# Editing a minibinder against Hyalella azteca alkaline phosphatase

The target, alkaline phosphatase from Hyalella azteca (possibly one domain): MPQDAGRSTGIVTTTRVTHASPAGNYAHTAERHWESDNDVEDYNADPDACDDIAEQLVLGNTGSKIKVIMGGGRKKFLPKDAIDPEGETSGRRKDDKNLIDTWINQKNLLGTNSYVWNRDQLFTVDTANTDYLLDVDNGGLETS

The starting minibinder, 63 residues long: QLYRMIYEIPEGYKGESAILDYKIKNKKAEMIFKFSNGDIITVYYDLDNPSDKEIKIEKAKSN

The site has two main parts. Target residues S8 to V12 offer a strand edge that pairs with the binder's first strand, with the target's positively charged R7 alongside. A largely hydrophobic patch, including target M70, L122, F123 and L133, receives the binder's first helix.

All structures and binding effects here are computed, not measured. Each candidate is made from and compared with the parent, the best design so far.

## 1. What do E to I at position 11 and K to E at position 23 do?

Prediction: The candidate ranks far better and becomes the parent. On the binder's strand, K23 lay against target R7, pairing like charges, whereas E23 forms a salt bridge with it. On the helix, E11 had no steady contact, and I11 only grazes target E142. The charge reversal seems the likelier cause, though neither edit is tested alone.

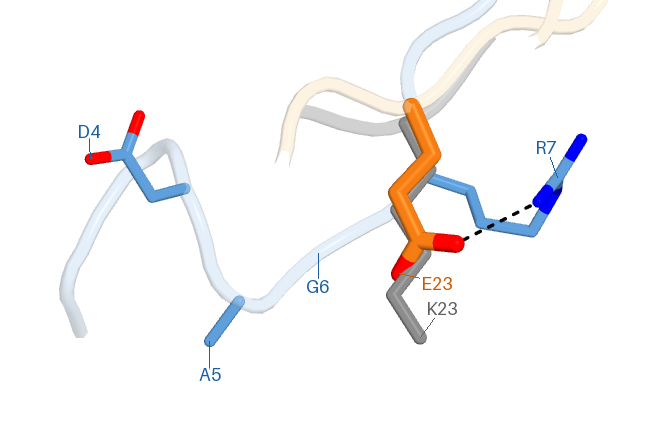
K to E at position 23 near target G6 and R7, with the old side chain gray, the new one orange and target residues blue. Here and below, any dashes link polar atoms that lie close in one sampled model; some don't hold up in repeat predictions, and the text doesn't count them.

## 2. What about L to Q at position 20 and E to R at position 23?

Prediction: The calculation strongly disfavors the pair and cannot place the binder reliably. The parent's L20 rests on target G10 and pairs with its backbone. A polar group there, or like charges meeting at target R7, may unsettle the strand.

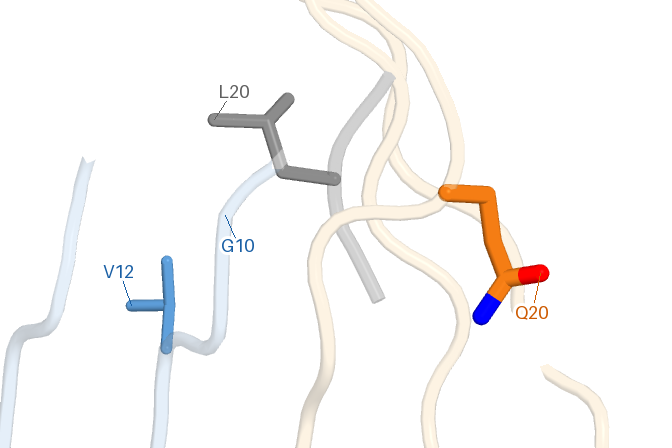
L to Q at position 20, overlaid on the parent's pose near target G10 and V12.

## 3. How do S to D at position 17 and E to D at position 30 fare?

Prediction: They rank far worse, leaving the bound arrangement uncertain. The parent's S17 hydrogen-bonds to target S21 and fits against target T13 and P22, while E30, on the second strand, pairs with target R7. The snug space around S17 may tolerate charge poorly.

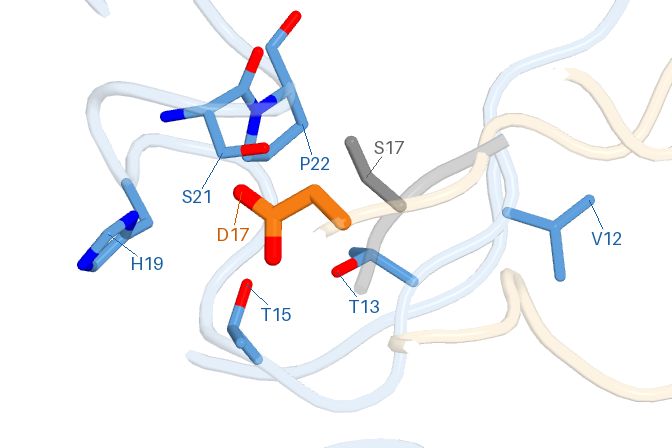
S to D at position 17, overlaid on the parent's pose near target T13, S21 and P22.

## 4. What follows from Y to L at position 3 and P to A at position 10?

Prediction: These helix edits are expected to help, and both carry forward. L3 keeps tyrosine's contacts with target L122, V125, T127 and L133, and A10, like proline, touches target V12. Leucine may fit the patch more neatly, and removing proline may steady the helix.

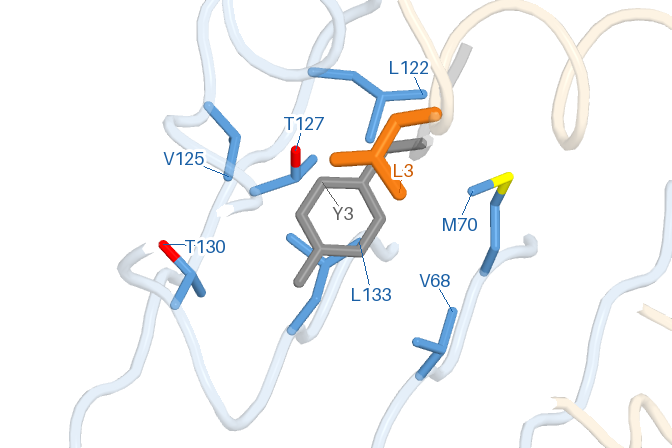
Y to L at position 3 among target L122, V125, T127 and L133.

## 5. What about K to L at position 14 and E to Q at position 16?

Prediction: The ranking is essentially unchanged, so the parent stays. In the binder's loop, L14 meets target T14 and T143, where lysine only brushed the former. Q16 adds a backbone hydrogen bond to target T14. The extra contacts bring no evident gain.

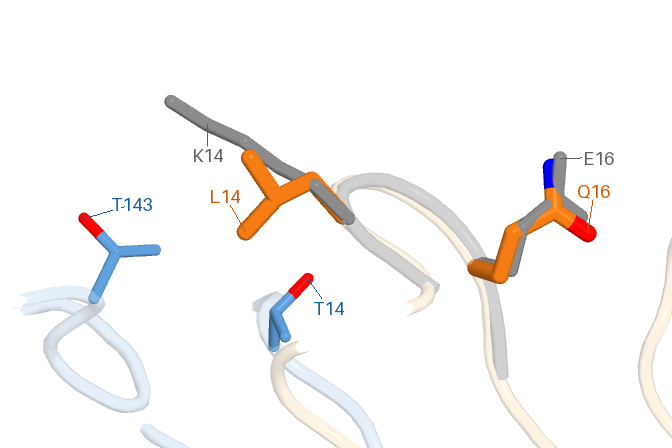
K to L at position 14 and E to Q at position 16 near target T14 and T143.

## 6. What do Y to E at position 7 and D to K at position 21 do?

Prediction: They are predicted to impair binding. E7 gains a salt bridge to target R119 but loses tyrosine's packing with target M70 and L122. K21 trades a salt bridge to target R7 for a hydrogen bond to target T9. The new polar contacts apparently cannot cover the losses.

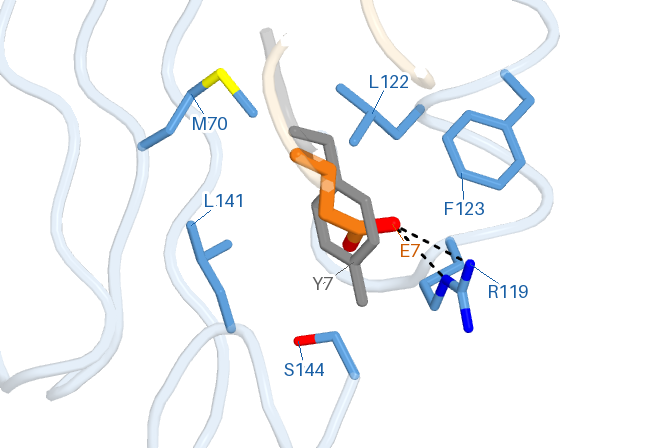
Y to E at position 7 near target M70, R119, L122 and F123.

## 7. How do E to F at position 23 and I to T at position 24 fare?

Prediction: This candidate ranks worse. F23 still lies against target R7 but cannot form a salt bridge, a plausible cost. T24 merely skims target A5 and G6, where isoleucine had no steady contact.

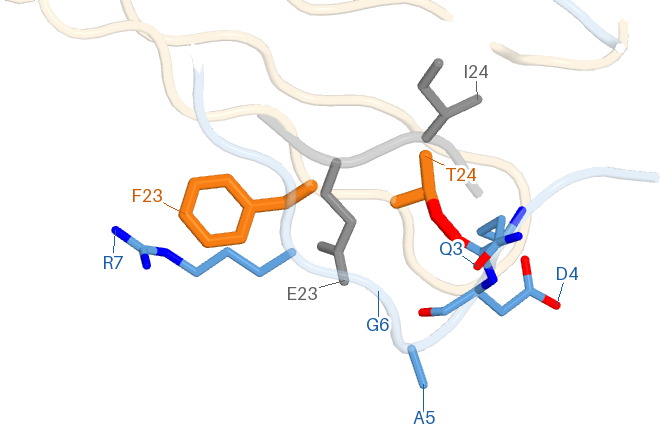
E to F at position 23 and I to T at position 24 near target A5, G6 and R7.

## 8. What follows from Q to S at position 1 and M to I at position 5?

Prediction: The pair is predicted to boost binding and joins the parent. S1 gives up glutamine's contacts with target F123, and helix position 5 has no steady contact before or after. Binder L2, Y22 and I24 now meet target M1, so the benefit may be indirect.

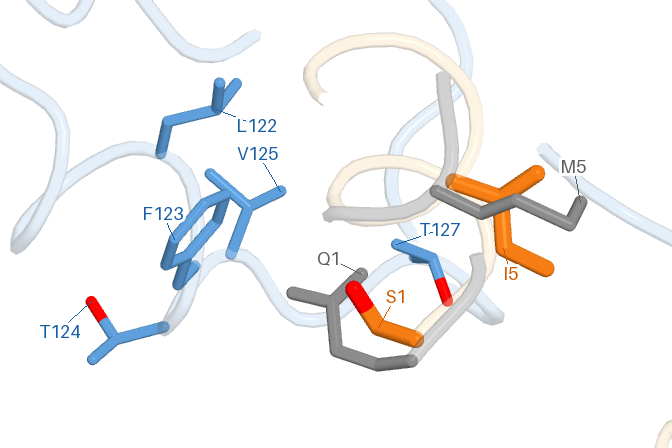
Q to S at position 1 and M to I at position 5, with target L122, F123 and T127.

## 9. What about I to L at position 11 and I to M at position 32?

Prediction: The calculation disfavors them. The parent's I11 now sits against target L141, whereas L11 only brushes target T14, suggesting that side-chain branching matters. On the second strand, M32 loses a faint contact with target R7.

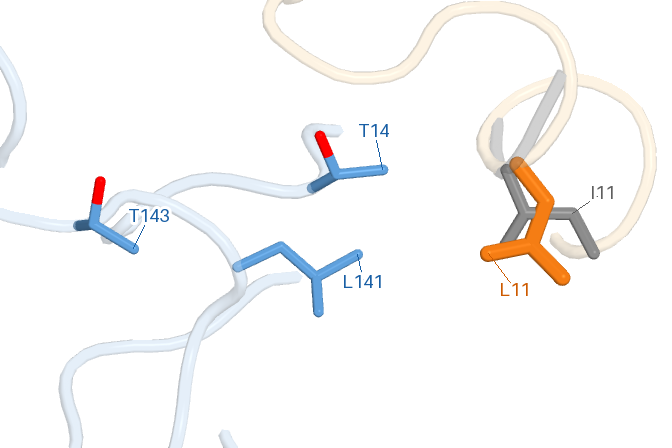
I to L at position 11 near target T14 and L141.

## 10. What do L to R at position 3 and E to D at position 30 do?

Prediction: They are expected to hurt. R3 loses leucine's contacts with target V125 and T127, while D30 retains the salt bridge to target R7. Charge in the hydrophobic patch is the likelier problem.

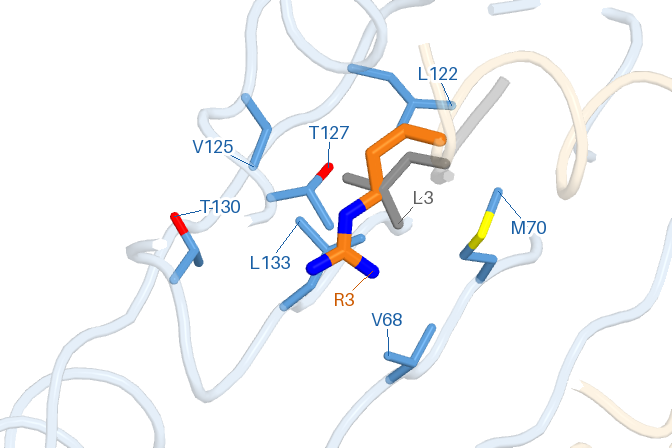
L to R at position 3 among target L122, V125, T127 and L133.

## 11. How do Y to H at position 7 and I to F at position 24 fare?

Prediction: They are predicted to diminish binding. H7 keeps tyrosine's partners, though it is smaller. The parent's I24 nestles against target M1 and Q3 and pairs with the backbone of target D4. F24 loses all of this, perhaps because its ring fits poorly.

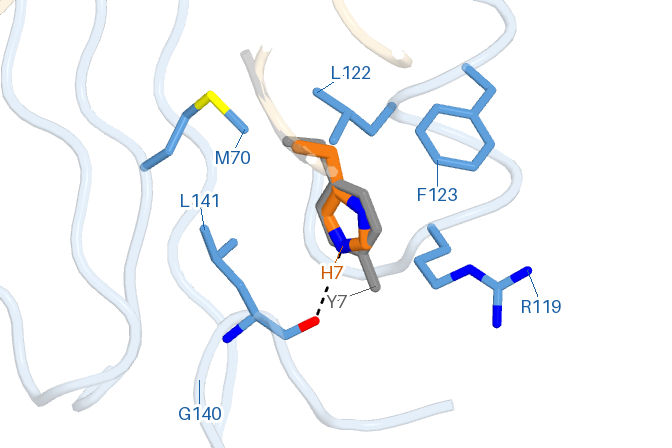
Y to H at position 7 near target M70, R119, F123 and L141.

## 12. What about R to E at position 4 and L to A at position 20?

Prediction: The candidate ranks far worse. Yet E4 still touches target F123, and A20 still pairs with target G10, so their contacts do not explain the drop. Elsewhere, binder L2, Y22 and I24 release target M1, which may contribute.

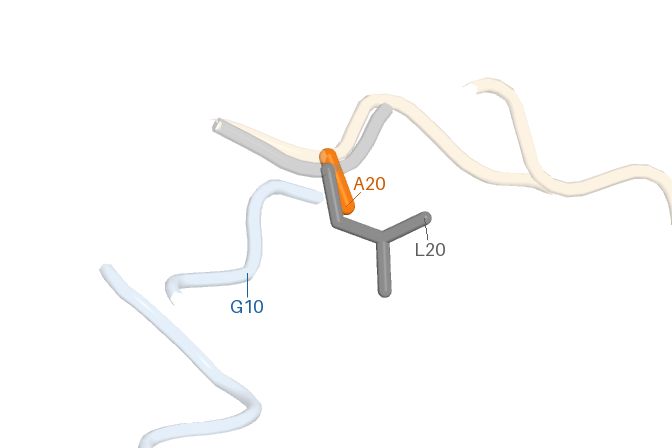
L to A at position 20 beside target G10.

## 13. What follows from L to I at position 3 and I to L at position 24?

Prediction: The swap is expected to hurt. Of leucine's partners, I3 keeps only target L122, and L24 lets go of target M1, Q3 and D4. Size and hydrophobicity hardly change, which points to shape.

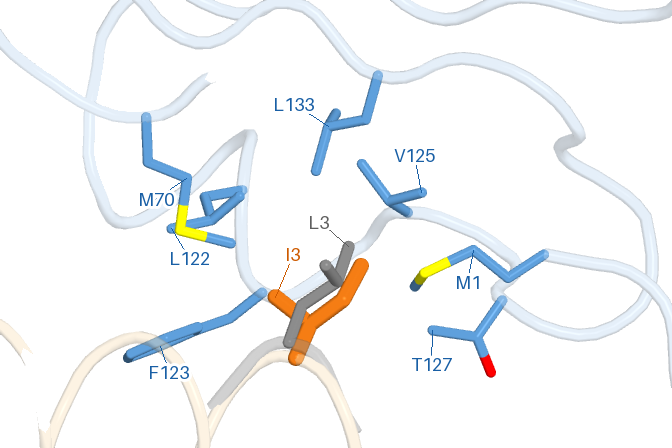
L to I at position 3 near target L122, V125, T127 and L133.

## 14. What do Y to D at position 7 and D to L at position 21 do?

Prediction: Together they rank worse. D7 forms a salt bridge with target R119 but no longer reaches target M70, L122 or L141. Uncharged L21 forfeits the salt bridge to target R7. Either loss could be responsible.

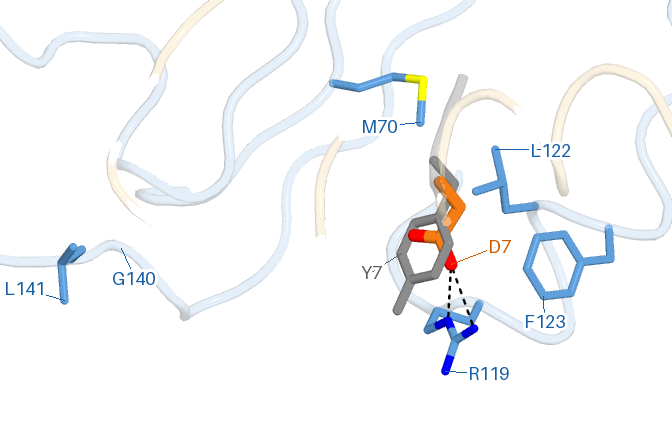
Y to D at position 7 near target M70, R119, L122 and L141.

## 15. How do L to D at position 20 and I to A at position 24 fare?

Prediction: They are predicted to impair binding severely, and no dependable complex emerges. Aspartate would put charge against target G10, and alanine offers little to target M1 and Q3. Both could loosen the strand pairing.

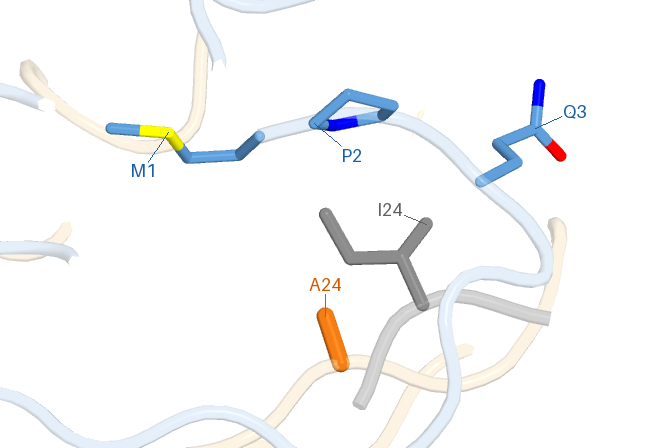
I to A at position 24, overlaid on the parent's pose near target M1, P2 and Q3.

## 16. What about A to L at position 10 and I to D at position 24?

Prediction: This pair is heavily disfavored by the calculation. L10 reaches beyond target V12 to target T13, T14 and L141, but D24 abandons target M1, Q3 and D4. That lost grip, or crowding by leucine, may outweigh the added packing.

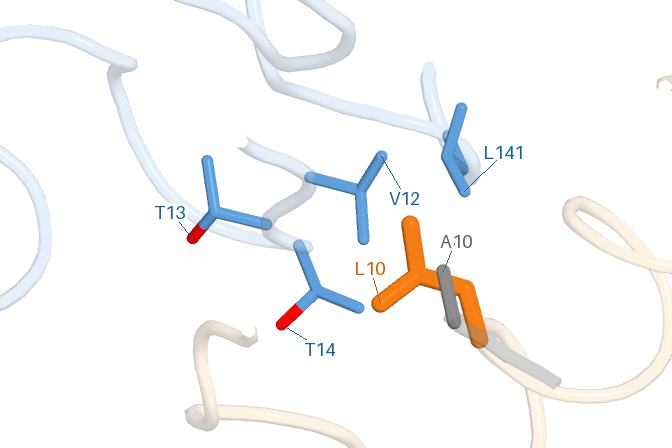
A to L at position 10 near target V12, T13, T14 and L141.

## 17. What follows from L to R at position 3 and I to V at position 19?

Prediction: The edits are predicted to diminish binding. R3 hydrogen-bonds to target T130 but again loses target V125 and T127. On the strand, the shorter V19 keeps target N25 while losing target T9 and I11. Thinner packing is a likely cause.

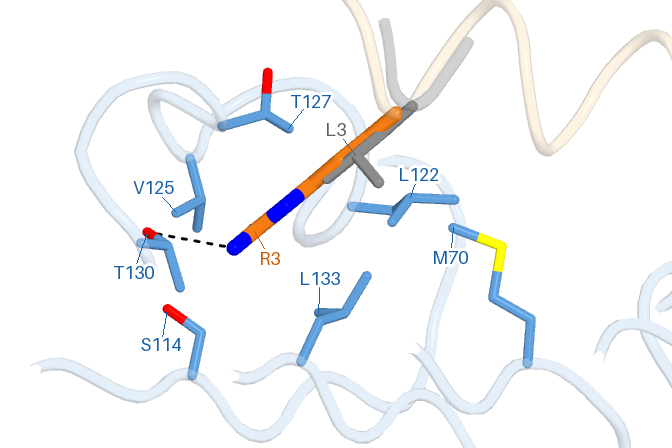
L to R at position 3 near target L122, T130 and L133.

## 18. What do I to L at position 11 and G to A at position 15 do?

Prediction: They rank far worse. L11 shifts from target L141 to target V12 and T14, and A15 loses glycine's backbone hydrogen bond to target T14. The binder's loop may need a bend that glycine adopts more easily.

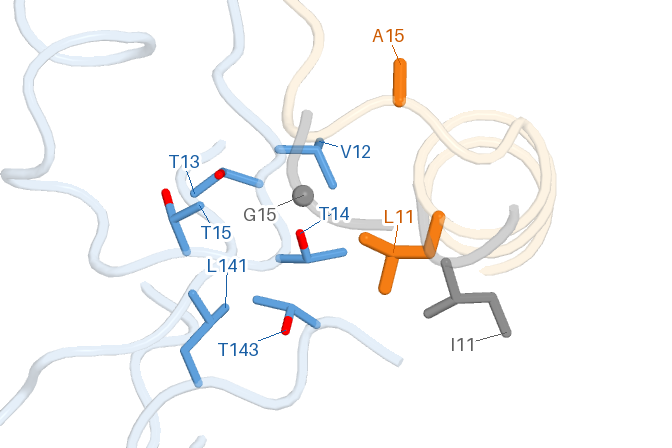
I to L at position 11 and G to A at position 15 near target V12, T14 and L141.

## 19. How do S to L at position 1 and R to P at position 4 fare?

Prediction: The calculation disfavors them. L1 grazes target T127, where serine had no steady partner, and P4 keeps arginine's contact with target F123. The contacts offer little explanation, though proline may disturb the helix.

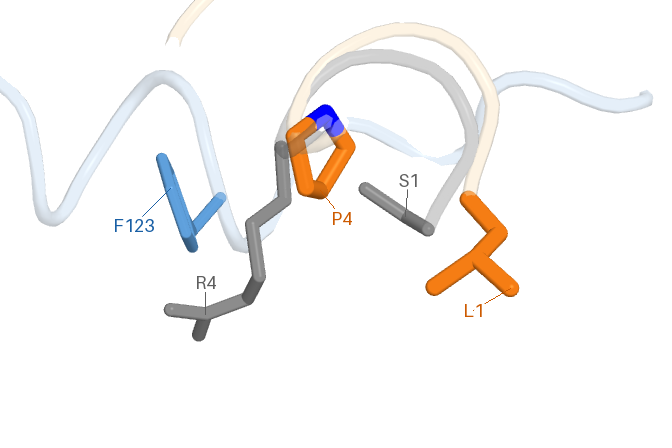
S to L at position 1 and R to P at position 4, with target F123.

## What this target wants from a binder

The best design is candidate 8, which ranks far better than the start: SLLRIIYEIAIGYKGESAILDYEIKNKKAEMIFKFSNGDIITVYYDLDNPSDKEIKIEKAKSN

It carries S1, L3, I5, A10, I11 and E23. These arrived in pairs, so their individual contributions remain inferences.

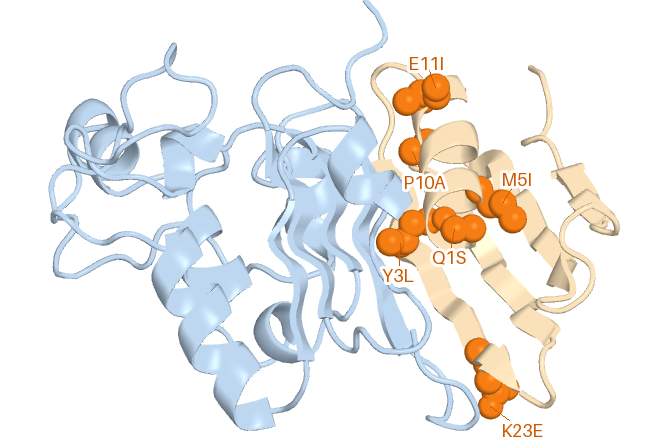
The final complex, with the target pale blue, the binder pale orange and side chains that differ from the start as orange spheres.

The predictions favor a binder strand that pairs with the target's backbone through A18, L20, Y22 and I24, with sizeable aliphatic side chains at positions 19, 20 and 24. Around target R7, they favor acidic side chains at binder positions 21, 23 and 30. Leading into the strand, the best design keeps flexible G15 and small, neutral S17.

On the helix, the predictions favor leucine at position 3 and tyrosine at position 7 for the hydrophobic patch, alanine at position 10 against target V12, and isoleucine at position 11 against target L141.

They disfavor candidates that put charge at binder positions 3, 7, 17, 20 or 24, shrink L20, give up salt bridges to target R7, or add proline to the helix. Even candidates swapping leucine and isoleucine rank worse, suggesting that this surface selects for shape as well as hydrophobicity.